# Designing a minibinder for CcmA

The target is the cytochrome c biogenesis heme-transporting ATPase CcmA from Gammaproteobacteria.

Target sequence: MLQVNNLSCERANRELFRNLSFEVSRGVALRIHGLNGSGKTTLLRILAGLYQEFEGDVDWGEEHYPLYIGHRRGLKALMSARENLFWSAAINGQKTKLSEVDEALRQVSMGGYVDIACGSMSEGQCGRVSLARLFLLHNPVWILDEPFNAIDSTGVQCLVERINKHLSSGGILVLSSHVEVPLTNLQELELRY

Starting binder sequence: MTLEELKAEVLEYFKKNGIPPEEGQEMLEDIIMLYESYDDLSFEERVKKIRFFAKEYVKDLNQ

A model of the two together, with the target as the first chain:
């Protein structure tokens, strides 16, 4: 269970949110929505442990740190797709085989690009490499910033199926999206301002 | 150089940059496992890649 208690945050002398409290049970997805500049990305980074200038409490219980995939995909430009995924597993404390890395890349239609440096890829290709982490890593909590942006309809269906498997296995998902997402039983949280 | 000499080099580099010994050992084992999975890399090519990966790891910790 993810529990958030009395979360308050200001940035650049602007209050993004104040005394925000909510919880997300296992098997549940939370969609965070609101206007641009409402603090969606800042909230996701707080939940991911990547931003510490806030008041209140964030508690994932006894789970591993969340998997965070944001706008800046966290890929190393001089490393290949394969090297980037192996890096992600290694820093996540997860032992993996190269066959599992290659399979994750195949799931996102990047099987032909495993040894290509990410810095020479298109934005869409880098986005797919970043999302391949969802097929490789075993984090029980996922925090995804606009995960449906910049992928085609086939990619959307693939991601939805992977999310549904994650949720049905008792995983937690928190995502931002400016449009409605094709998920059912979705908790909604609107950030105003 | 030998594999053992490379391991010692990387572990000393991690130590100089403040990485705890247990963490450094685990990361080195992972890096070596990755590049030993390639059957088309010479030993010299593996040395270069292992050194590069180790430098990137330290660089991330200093950010």
């Amino acid at each position: 269970m993810l529990q958030v208690n009395n979360l308050s945050c200001e940035r650049a002398n602007r209050e993004l949110f104040r005394n925000l409290s909510f919880e997300v049970s296992r098997g549940v997805a939370l969609r965070i929505h609101g206007l641009n500049g409402s603090g969606k990305t800042t909230l996701l980074r707080i939940l991911a442990g990547l931003y510490q200038e806030f008041e209140g409490d964030v508690d994932w219980g006894e789970e591993h740190y969340p998997l965070y995939i944001g706008h800046r995909r966290g890929l190393k430009a001089l490393m290949s797709a394969r090297e980037n995924l192996f890096w992600s597993a290694a820093i996540n404390g997860q032992k993996t085989k190269l066959s599992e890395v290659d399979e994750a890349l195949r799931q996102v239609s990047m099987g032909g690009y495993v040894d290509i440096a990410c810095g020479s890829m298109s934005e869409g290709q880098c986005g797919r490499v970043s999302l391949a982490r969802l097929f490789l890593l075993h984090n029980p909590v996922w925090i995804l910033d606009e995960p449906f942006n910049a992928i085609d309809s086939t990619g959307v269906q693939c991601l939805v199926e992977r999310i549904n498997k994650h949720l049905s296995s008792g995983g937690i998902l928190v995502l931002s999206s400016h449009v409605e997402v094709p998920l059912t039983n979705l908790q909604e949280l609107e950030l105003r301002y | 150089m030998t594999l053992e000499e490379l391991k010692a080099e990387v572990l000393e580099y991690f130590k100089k940059n403040g990485i705890p010994p247990e963490e450094g050992q685990e990361m080195l084992e992972d890096i070596i496992m990755l590049y030993e999975s390639y059957d088309d890399l010479s030993f010299e090519e593996r040395v270069k890649k292992i050194r590069f990966f180790a430098k990137e790891y330290v660089k991330d910790l200093n950010q």

Every structure and binding outcome described here is computed, not measured.

## Trial 1

Problem: What does D30P do in the binder's second helix?

Solution: It is predicted to destabilize the complex. P30 touches target F86 but gives up D30's salt bridge to target K95, and proline may also strain the helix. The starting design remains the baseline.

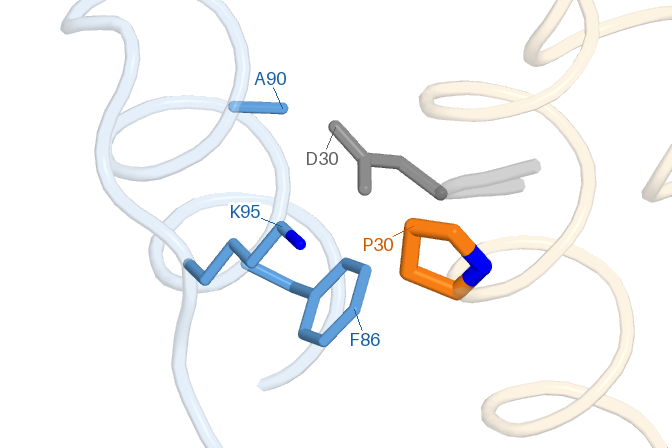
D30P near target F86, A90 and K95, with the old side chain gray, the new one orange and target residues blue. Here and below, any dashes link polar atoms that lie close in one sampled model; the description keeps to bonds found in a majority of the models.

## Trial 2

Problem: How does the binder fare with D30W/Y38H/F53K?

Solution: Predicted binding is greatly reduced, and no reliable pose emerges. In the baseline, D30 pairs with target K95, loop residue Y38 leans on target R82, and third-helix F53 rests against target M79 and W87. Lysine seems ill suited to that hydrophobic patch, but blame cannot be assigned.

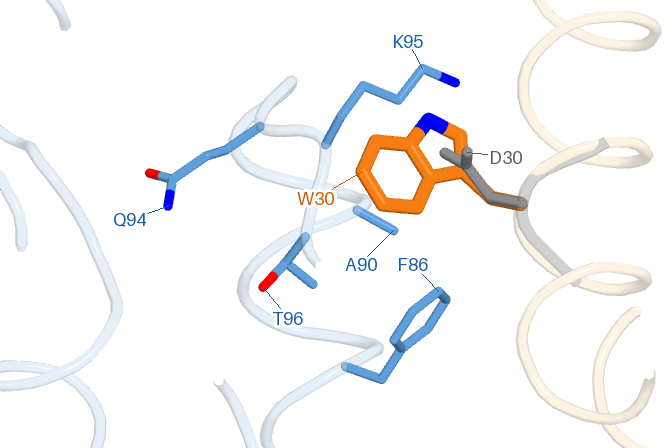
D30W overlaid on the baseline pose, near target F86, A90 and K95.

## Trial 3

Problem: What follows from E26D/Y38F/D60S?

Solution: The variant is predicted to bind worse, with an uncertain placement. E26 only grazes target K95, and Y38F removes just a hydroxyl. D60, in the third helix, meets target W87 and forms a salt bridge with K76. Serine cannot supply that charge, one possible cause among these changes.

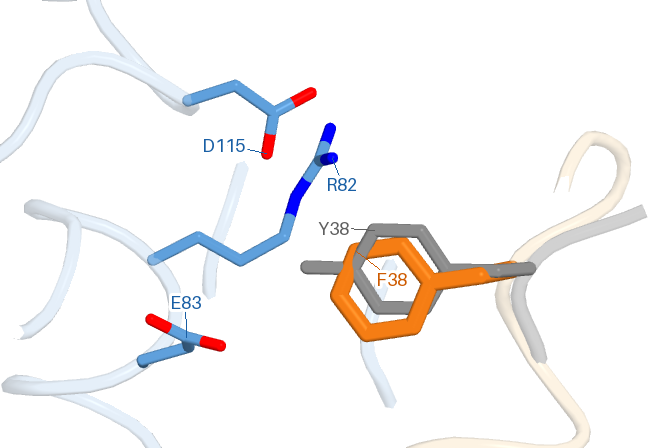
Y38F overlaid on the baseline pose, near target R82, E83 and D115.

## Trial 4

Problem: What is the effect of D30Q/E56K/Y57S?

Solution: The combination is predicted to be very harmful, and the binder finds no dependable position. It removes the acids paired with target K95 and K76, along with Y57's ring against target W87. Any of these losses could matter.

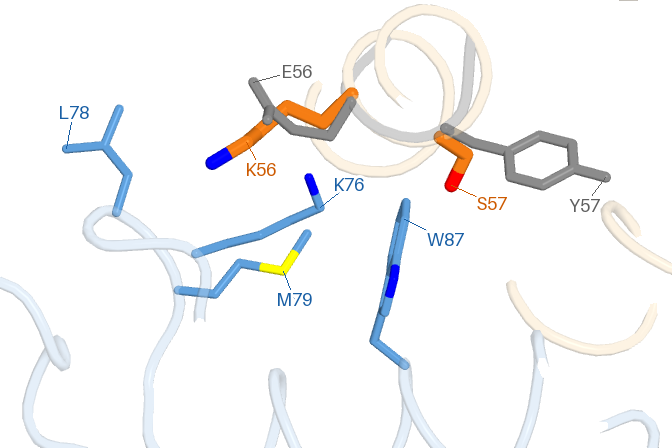
E56K and Y57S overlaid on the baseline pose, near target K76, M79 and W87.

## Trial 5

Problem: What happens with E56Q alone, in the third helix?

Solution: It is inferior by the score, and its pose is unreliable. E56 lies against target K76, M79 and W87 and forms a salt bridge with K76. Glutamine has nearly the same shape, which suggests that the charge matters.

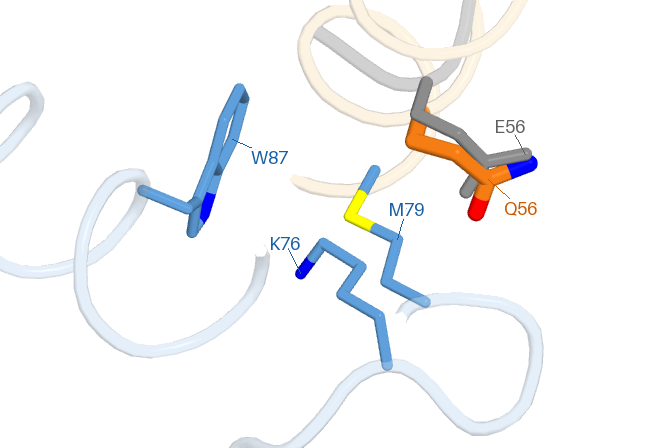
E56Q near target K76, M79 and W87.

## Trial 6

Problem: And what about E56R?

Solution: It is predicted to bind far worse, again without a trustworthy pose. Arginine replaces the partner of target K76 with a like charge. Repulsion could explain why this costs more than neutral glutamine.

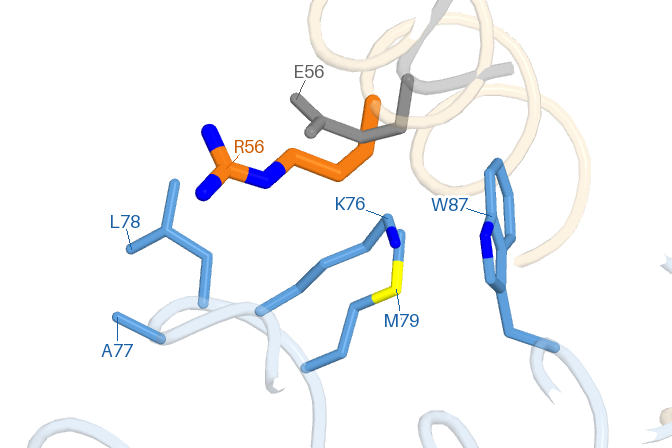
E56R near target K76, M79 and W87.

## Trial 7

Problem: How does Y38W, in the loop after the second helix, affect binding?

Solution: Predicted binding is improved, and this variant becomes the baseline. Whereas Y38 rests on target R82, W38 hydrogen-bonds to target E83, presumably through its indole NH.

Other contacts shift. Binder M27 gains contact with target W87, M33 with F86, and F53 with E83. Binder Y35 loses its hydrogen bond and packing with E83, and D60 stops leaning on W87. The benefit may come from this wider resettling.

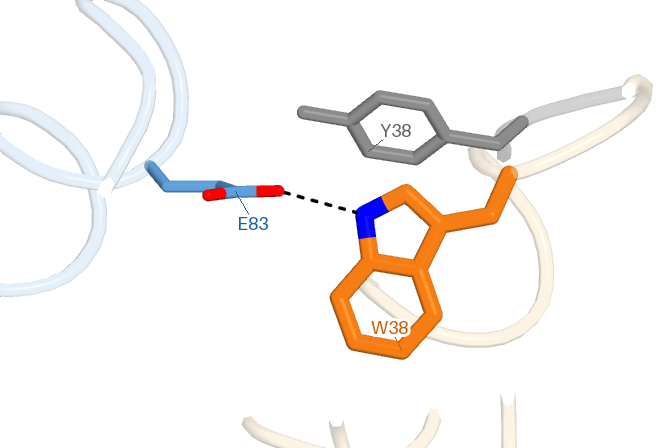
Y38W near target E83, with the old binder overlaid on the new pose.

## Trial 8

Problem: What does K49L do in the third helix?

Solution: It is predicted to destabilize the complex severely, leaving the pose uncertain. K49 forms a salt bridge with target E83, and leucine offers that carboxylate neither a charge nor a hydrogen bond.

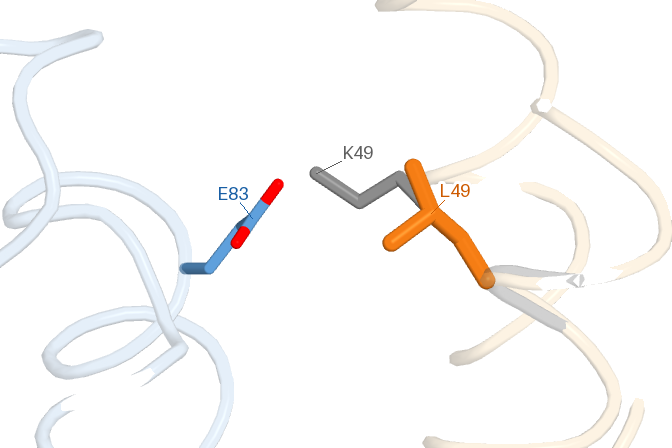
K49L overlaid on the baseline pose, near target E83.

## Trial 9

Problem: What comes of M33I in the second helix?

Solution: It is predicted to be helpful and joins Y38W in the baseline. Both side chains touch target F86 and L98, so the contacts alone do not explain the gain. The less flexible isoleucine may fit this hydrophobic patch at a lower entropic cost.

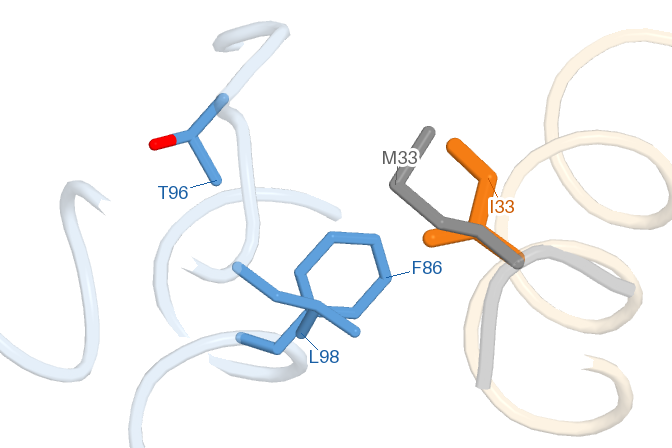
M33I near target F86, T96 and L98.

## Trial 10

Problem: How does M27W fare in the same helix?

Solution: It is far inferior by the score. M27 nestles against target W87 and A90, whereas W27 only brushes W87. Binder D30 also loses contact with A90, although W38 gains packing against target E83. The rigid indole probably cannot settle where methionine does.

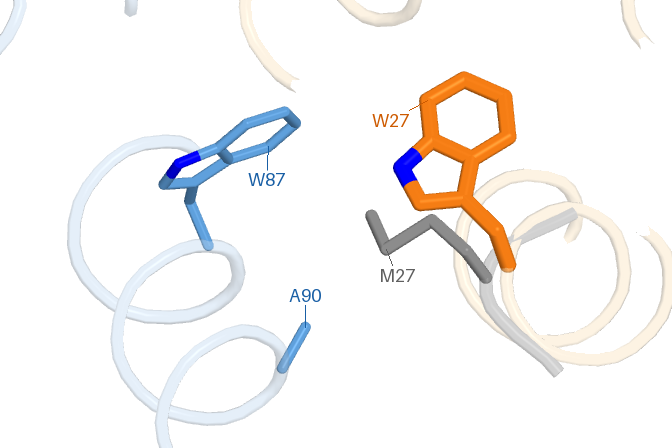
M27W near target W87 and A90.

## Trial 11

Problem: What does E56R do now that the baseline carries M33I/Y38W?

Solution: Predicted binding is again sharply reduced. E56 touches target M79 and pairs with K76, whereas R56 forms a salt bridge with target E83 in a different binding pose. That new pairing apparently cannot compensate for the original arrangement.

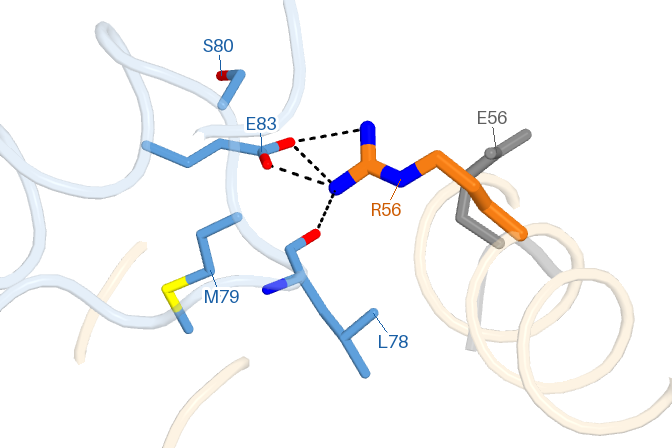
E56R near target L78, M79, S80 and E83, with the old binder overlaid on the new pose.

## Trial 12

Problem: What is the effect of F52W in the third helix?

Solution: It is predicted to be harmful. W52 keeps phenylalanine's contacts with target L78 and M79, but binder E56 loses its packing against target K76 and M79. The larger ring may crowd this neighbor.

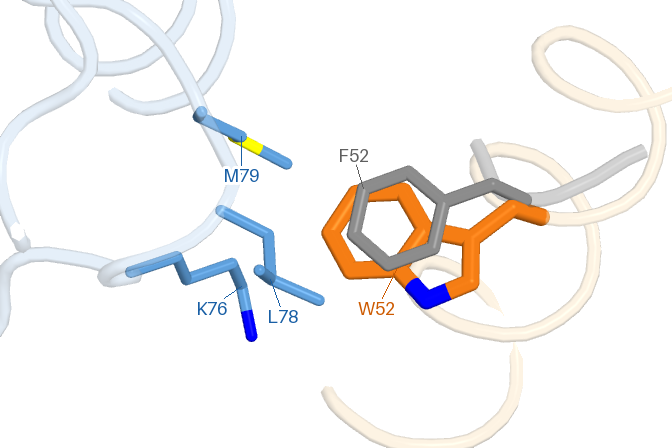
F52W near target K76, L78 and M79.

## Trial 13

Problem: What happens with K49A?

Solution: The variant is predicted to bind much worse and has no reliable placement. Alanine, like leucine, cannot form the salt bridge to target E83. Similar results from a small and a large nonpolar residue point to the missing charged amine as the cause.

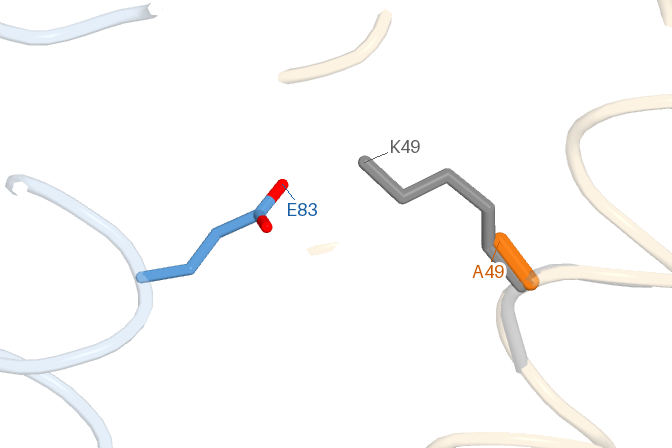
K49A overlaid on the baseline pose, near target E83.

## Trial 14

Problem: How does K16E/D30R/F53M change the outcome?

Solution: It is predicted to destabilize the complex greatly. Position 16, in the first helix, has no persistent target contact either way. R30 still touches target F86 and A90 but loses the salt bridge to K95. M53 retains F53's contacts with target M79, E83 and W87, while binder E56 loses M79. Charge reversal beside K95 is a plausible cause, though it is not tested alone.

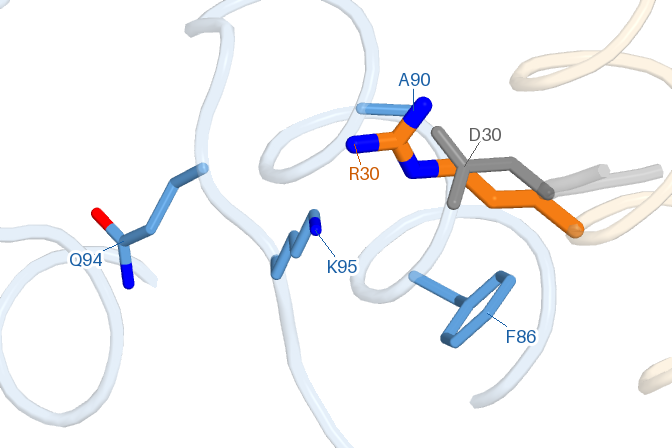
D30R near target F86, A90 and K95.

## Trial 15

Problem: What follows from F52T?

Solution: It is predicted to be very harmful. F52 covers target L78 and M79, whereas T52 keeps no lasting contact with the target. Threonine is probably too short and polar for these hydrophobic loop residues.

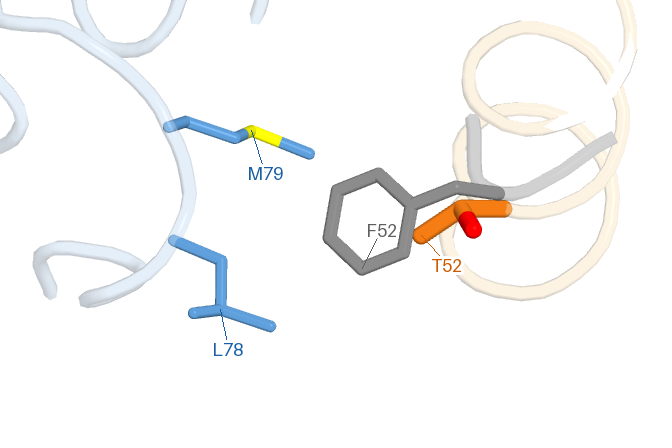
F52T near target L78 and M79.

## Trial 16

Problem: How does the binder fare with F14W/R46K/F52Y?

Solution: The variant is superior by the score and becomes the baseline. Position 14 in the first helix and position 46 in the third make no sustained target contact, before or after. Y52 preserves the contacts with target L78 and M79 using a ring of the same size. The contacts do not explain the gain, and no single substitution can be credited.

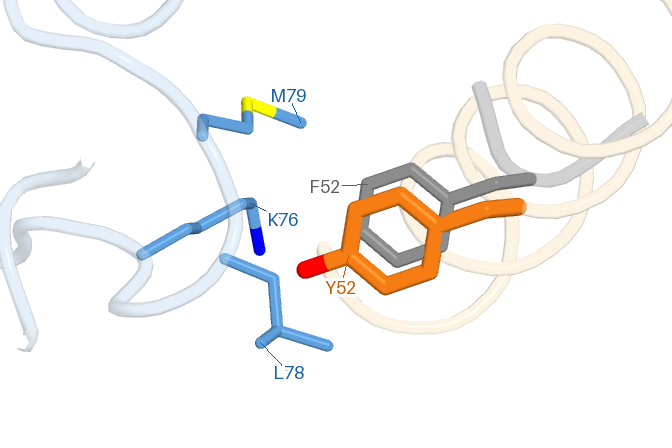
F52Y near target K76, L78 and M79.

## What the target wants

The best design carries F14W/M33I/Y38W/R46K/F52Y. It is predicted to bind far better than the starting design, with a confidently modelled interface.

Final binder sequence: MTLEELKAEVLEYWKKNGIPPEEGQEMLEDIIILYESWDDLSFEEKVKKIRYFAKEYVKDLNQ

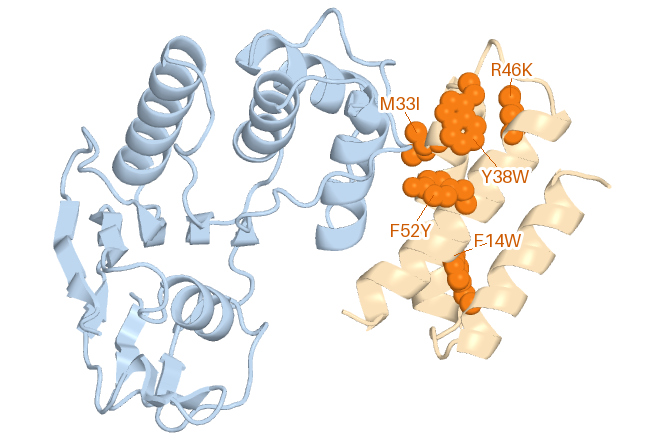
The final complex, with the target pale blue, the binder pale orange and side chains that differ from the start as orange spheres.

The predictions favor hydrophobic coverage of the target's helical face. Binder M27, I31, F53 and Y57 gather around target W87, while I33 and L34 meet F86. Methionine is preferred to tryptophan at binder position 27, and isoleucine to methionine at 33. Against target L78 and M79, position 52 suits phenylalanine or, in the combination tested, tyrosine.

They also favor complementary polar partners. Target E83 takes a salt bridge from binder K49 and a hydrogen bond from W38. Target K76 pairs with binder E56 and D60, and target K95 with E29 and D30. Of these salt bridges, single substitutions support those from K49 and E56 most clearly.

The predictions argue against removing the charge at binder position 49, neutralizing or reversing it at 56, placing proline at 30, and using tryptophan or threonine at 52.